The starting design is a nanobody that finds no well-defined position on its target, a YbjN domain-containing protein from Gleimia hominis. All structures and changes in binding described here come from computation, not experiment.

Target: MSDLTVTFDRVKAAAQRLKWDFDVAEGEETLIAGFEDAFVTVPFQPEVLTCVTFDPNTAVPMDQFDAVAAWANQWNTTCLYGNAYAKVNEHAGNVALVTSAGVPIHEGATDAQLDSWLLTIVGACVHACAEFRAHRQAE

Starting nanobody: QVQLQESGGGLVQPGGSLRLSCAASGSIRYYFEVGWYRQAPGKQREPVAISLSPGSITYAEPVKGRFTISRDNAQNKVYLQMNSLKPEDTAVYYCWLDNWITDKESWGQGTQVTVSS

Computed backbone of the complex, before any changes:
Amino acid sequence: MSDLTVTFDRVKAAAQRLKWDFDVAEGEETLIAGFEDAFVTVPFQPEVLTCVTFDPNTAVPMDQFDAVAAWANQWNTTCLYGNAYAKVNEHAGNVALVTSAGVPIHEGATDAQLDSWLLTIVGACVHACAEFRAHRQAE
Amino acid sequence: QVQLQESGGGLVQPGGSLRLSCAASGSIRYYFEVGWYRQAPGKQREPVAISLSPGSITYAEPVKGRFTISRDNAQNKVYLQMNSLKPEDTAVYYCWLDNWITDKESWGQGTQVTVSS
Repeated sequence: MSDLTVTFDRVKAAAQRLKWDFDVAEGEETLIAGFEDAFVTVPFQPEVLTCVTFDPNTAVPMDQFDAVAAWANQWNTTCLYGNAYAKVNEHAGNVALVTSAGVPIHEGATDAQLDSWLLTIVGACVHACAEFRAHRQAE
Repeated sequence: QVQLQESGGGLVQPGGSLRLSCAASGSIRYYFEVGWYRQAPGKQREPVAISLSPGSITYAEPVKGRFTISRDNAQNKVYLQMNSLKPEDTAVYYCWLDNWITDKESWGQGTQVTVSS
């Protein structure tokens, strides 16, 4: 049987094959993990496999929104894959850099494709977080 | 969506201490922020302590140095240690979890803290 439909069970299986230490929010069909101090989420949707990530330790005060947005814009002009943006956290009263990446999966995927895509979207997001962390430390 | 249950509230004399505990019905690792809010009679609910991580904690000014938030992801619990309590700390205290990226949040039912002689 060659049913290539991507399901949340197959995404979980991919993370298991990659030997990730992750949690599952089953009611929300989302993987949760930490990599290199970044909080990583992989919300499942039938059309797209998405990673959304941030590093809470690089959050900045509200008056630095423009600085974060400017960094994100410059990053986006030079990065090959994924994106970054500044997001206000009104509860904590700060601003974080958020990174995201996705790959369309509506047409299905093999296990090898799914493993590679999951690693790639998470890797892109974690890399952007690490570069922002390095930028913040140099300031 | 997890369910939250607070405990540890009660009546305490000024200068006393209380430790609030919040038990979650499931994993809290998915919730990037954990926190405590409070609501005094006739006032709006206000943040008390919000934690993204052990190194990223924000306290309301009136409680800085007196209150300490912590979380235990393995046991799915959030704590608020309240020291040097004052009458103005009297309120219902609510446990709160949030994934502000997805705008999903959970609130407890609240626990009453009363500071009075």

Residues are numbered sequentially along each chain, without an antibody numbering scheme. Each variant is made from, and compared with, the template, meaning the best design so far.

## Variant 1

Q: What does Y30→F in the binder's CDR1 loop do?

A: It is predicted to bind worse. The ring loses its hydroxyl, but neither version docks reliably, so contacts cannot explain why.

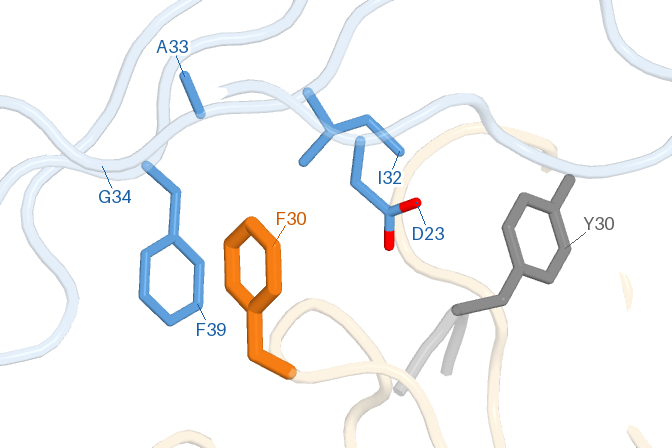
Y30→F near target D23, I32 and F39, with the old binder overlaid on the new pose (old side chain gray, new orange, target residues blue). In every panel, a dashed line is a polar contact in that particular model; the text follows the consensus of the predictions, so the two can differ.

## Variant 2

Q: How does S56→V in CDR2 fare?

A: It comes out behind in the prediction. A branched hydrophobic side chain replaces a small polar one, and the binder's placement stays uncertain.

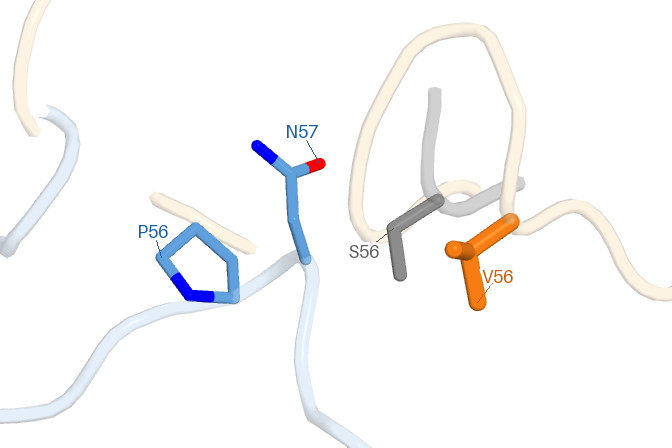
S56→V beside target P56 and N57.

## Variant 3

Q: What follows from W96→N in CDR3?

A: The substitution is computed to be unfavorable. A large ring gives way to a small amide, with no dependable interface to interpret.

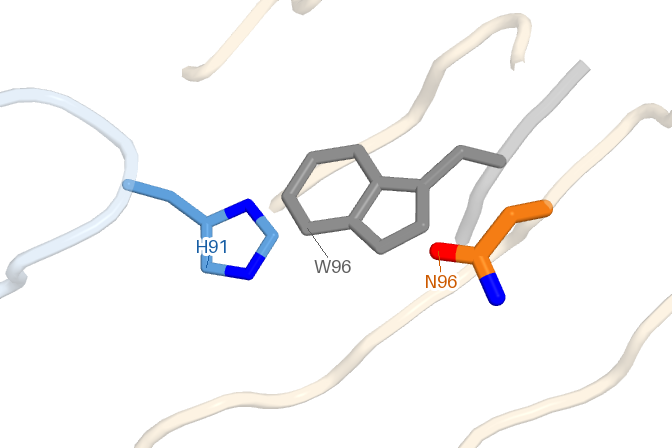
W96→N beside target H91.

## Variant 4

Q: What happens when Y30→F is paired with I101→L in CDR3?

A: This variant is expected to be a weaker binder. It too lacks a settled position, and the starting design remains the template.

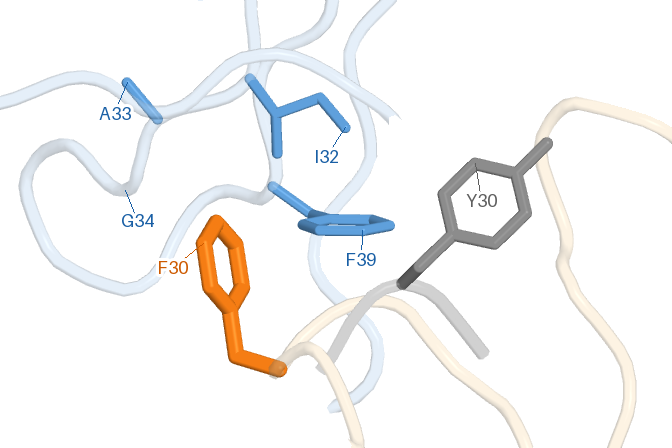
Y30→F near target I32 and F39, with the old binder overlaid on the new pose.

## Variant 5

Q: How do Y30→F and F32→Q in CDR1, S56→V in CDR2 and W100→F in CDR3 fare together?

A: They are predicted to be beneficial, and all enter the template. A defined interface appears. Binder F100 rests against target F54, K87, V88, N89 and A96, with a backbone hydrogen bond to K87. Binder F30 meets target D23 and I32, Q32 meets target F39 and F54, and V56 grazes target P56 and N57. Y30→F and S56→V were each unfavorable alone and the others are not isolated, so the credit belongs to the combination.

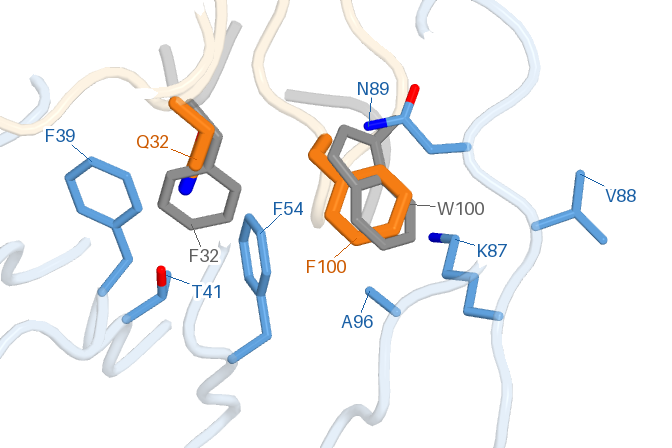
W100→F and F32→Q among target F39, F54, K87 and N89.

## Variant 6

Q: What is the effect of F100→M in CDR3?

A: The variant is predicted to bind far worse. The ring that lay against target F54 and its neighbors is gone, and reliable docking goes with it. Flexible methionine is also hydrophobic, so shape probably matters here.

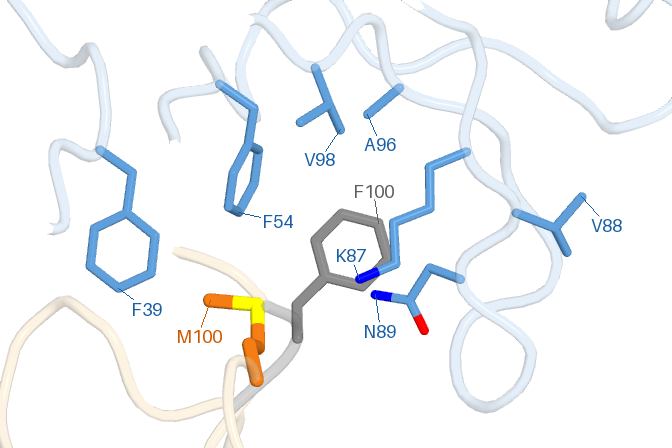
F100→M among target F54, K87, N89 and A96.

## Variant 7

Q: How does G55→R in CDR2 compare?

A: It comes out ahead in the prediction and is kept. Glycine made no lasting contact, whereas arginine reaches target N57. That added packing may outweigh the loss of a salt bridge between binder D103 and target K87.

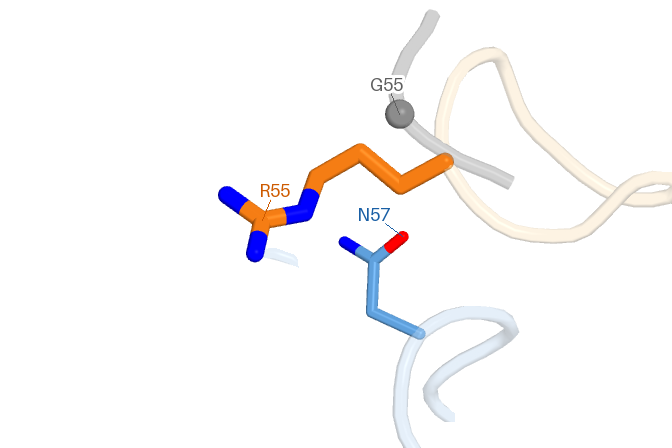
G55→R beside target N57.

## Variant 8

Q: What does I101→K in CDR3 do?

A: It is predicted to be strongly deleterious. Isoleucine sat against target V52, F54 and V98, and with lysine the binder has no clear placement. Burying a charge in this nonpolar patch is probably costly.

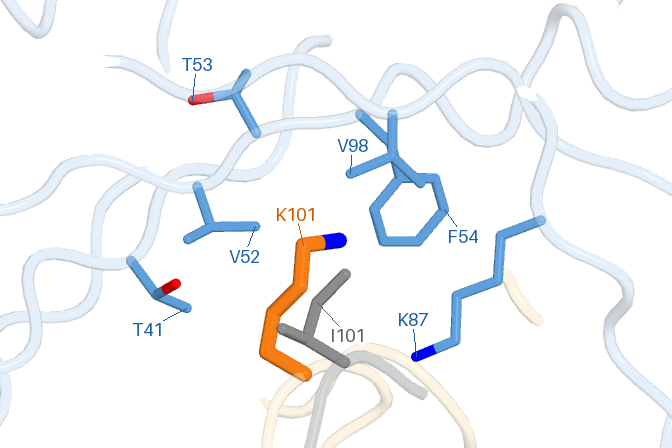
I101→K near target V52, F54 and V98.

## Variant 9

Q: What about F100→E in CDR3?

A: A much weaker binder is expected. As with methionine, the defined interface disappears. Glutamate presumably cannot replace the ring's packing against target F54 and A96, even with the target's positive K87 nearby.

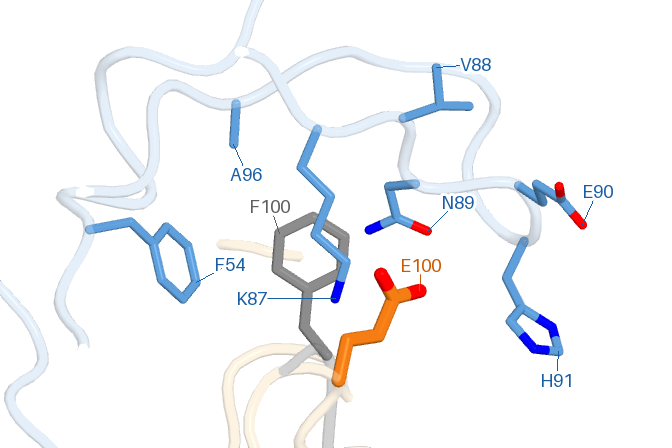
F100→E among target F54, K87 and A96.

## Variant 10

Q: What results from E33→Y in CDR1 with R55→Q in CDR2?

A: The pair is predicted to be roughly neutral, so the template stands. Binder position 33 trades a hydrogen bond to target N89 for one to N94, plus packing against N89 and A92. Binder Q55 only brushes target N57. Elsewhere, CDR3 gains polar contacts while binder T58 loses its hydrogen bond to target A92, so gains and losses may cancel.

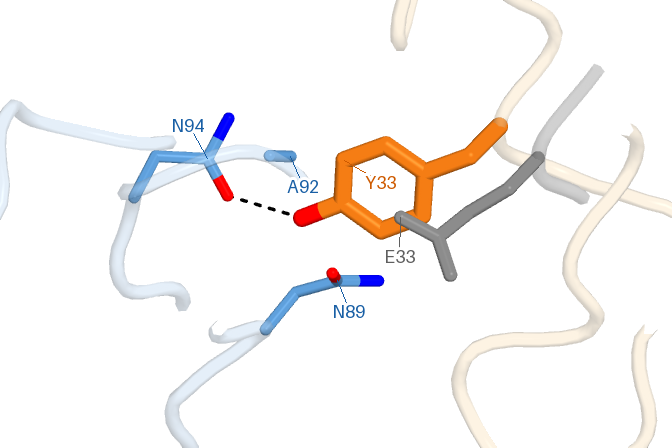
E33→Y near target N89, A92 and N94.

## Variant 11

Q: How does F30→E in CDR1 fare?

A: It is computed to be highly favorable and gives the new template. Glutamate keeps the packing against target A25 and I32 and adds a hydrogen bond to the backbone of target E26. Binder K104 also bonds to that backbone, and I101 gains contact with target F39 and T41. These gains apparently outweigh repulsion from target E26 and E28 and the lost bond from binder T58 to target A92.

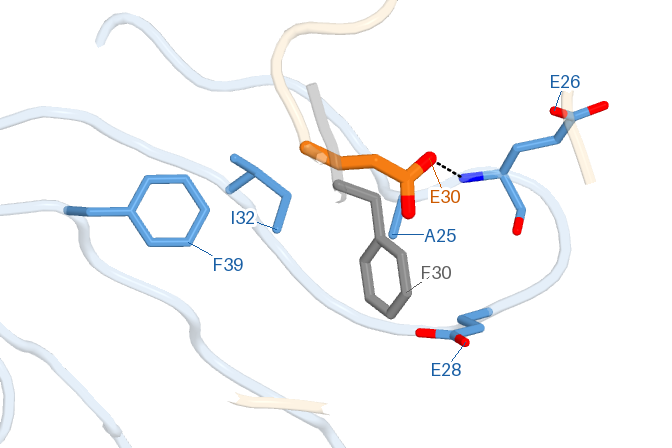
F30→E near target A25, E26, E28 and I32.

## Variant 12

Q: What happens with E30→F in CDR1 and T58→N in CDR2?

A: The variant falls far behind in the prediction. Where binder T58 only skimmed the target, N58 packs against target A92 and hydrogen-bonds to its backbone. However, binder positions 30 and 104 lose their bonds to target E26, and I101 leaves target F39. Undoing the previous substitution could explain the drop without any harm from N58.

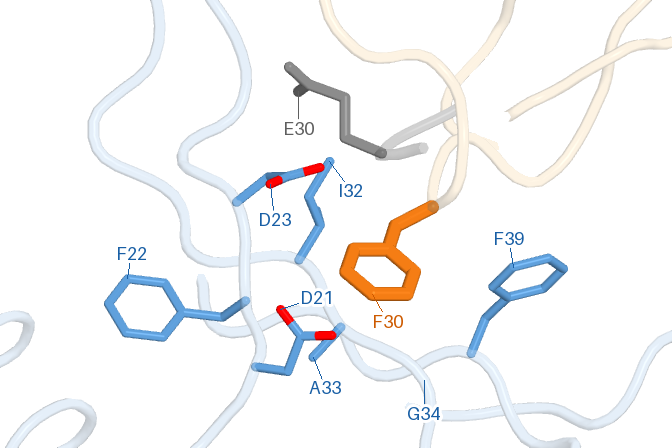
E30→F near target D21, I32 and F39, with the old binder overlaid on the new pose.

## Variant 13

Q: What happens with E30→F and Y31→A, both in CDR1?

A: This variant is expected to be a stronger binder and becomes the template. Binder F30 gives up the bond to target E26 but spreads across target D21, F22, I32, A33, G34 and F39. Binder A31 touches target F54, where Y31 had no steady partner. Binder S27 gains a hydrogen bond to target D23, although S53 and R55 lose contact with target N57.

Only Y31→A separates this design from variant 7, so it earns the credit in that background. Removing the bulky tyrosine plausibly lets the loop settle closer.

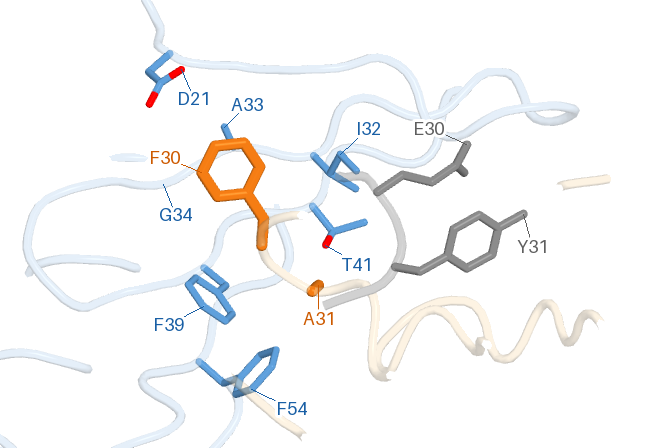
E30→F and Y31→A near target I32, F39 and F54, with the old binder overlaid on the new pose.

## Variant 14

Q: What does S27→G in CDR1 do?

A: Binding is predicted to be far worse. Serine packed against target D23 and hydrogen-bonded to it, while glycine hardly reaches it. Binder F30 shifts from target D21 to D23, and Q32 loses target I32, suggesting that serine holds this loop arrangement in place.

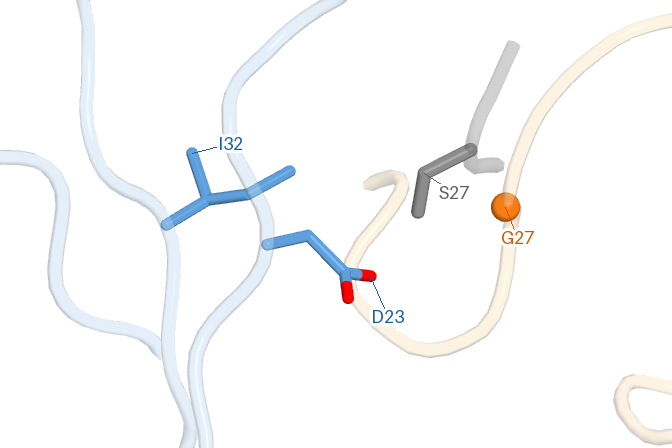
S27→G near target D23 and I32.

## Variant 15

Q: How do G26→Y in CDR1 and T58→S in CDR2 fare?

A: Together they are computed to be very unfavorable. Binder Y26 lies against target E26, which glycine only grazed, and S58 adds a hydrogen bond to the backbone of target A92. Yet binder S27, F30 and A31 lose their packing against target D23, F39 and F54, respectively. A disturbed CDR1 is a plausible cause, though neither substitution is tested alone.

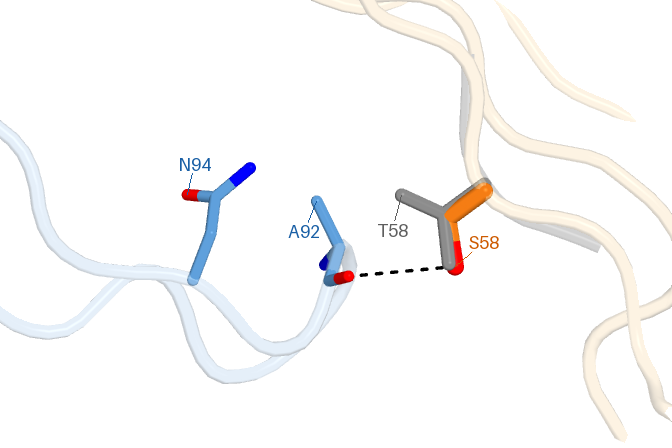
T58→S beside target A92 and N94.

## The best design

Variant 13 is the best overall, with a well-defined modelled interface and far better predicted binding than the start. It carries Y30→F, Y31→A, F32→Q, G55→R, S56→V and W100→F.

Final nanobody: QVQLQESGGGLVQPGGSLRLSCAASGSIRFAQEVGWYRQAPGKQREPVAISLSPRVITYAEPVKGRFTISRDNAQNKVYLQMNSLKPEDTAVYYCWLDNFITDKESWGQGTQVTVSS

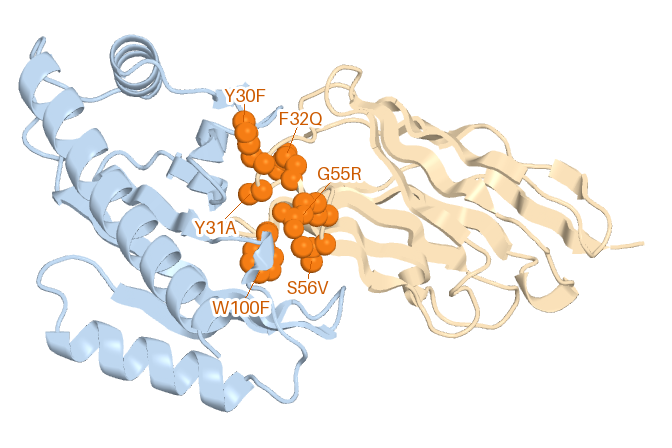
The final complex, with the target pale blue, the binder pale orange and side chains that differ from the start as orange spheres.

## What this target wants

The predictions favor hydrophobic CDR3 side chains around target F54: phenylalanine at binder position 100 and isoleucine at 101. In CDR1 they favor serine at 27 to bond with target D23, and phenylalanine at 30 over target I32 and F39, paired with a small alanine at 31. When tyrosine occupies 31, glutamate is preferred at 30.

Polar contacts surround this core in the model. Binder R29 forms salt bridges with target D21 and D23, binder D103 pairs with target K87, and binder E33 and Y37 hydrogen-bond to target N89 and H91, respectively. Arginine at binder position 55 is favored over glycine when introduced, though its contact does not persist.

The predictions argue against methionine or glutamate at 100, lysine at 101 and glycine at 27, and against adding contacts at the edge of the interface at the expense of CDR1 packing.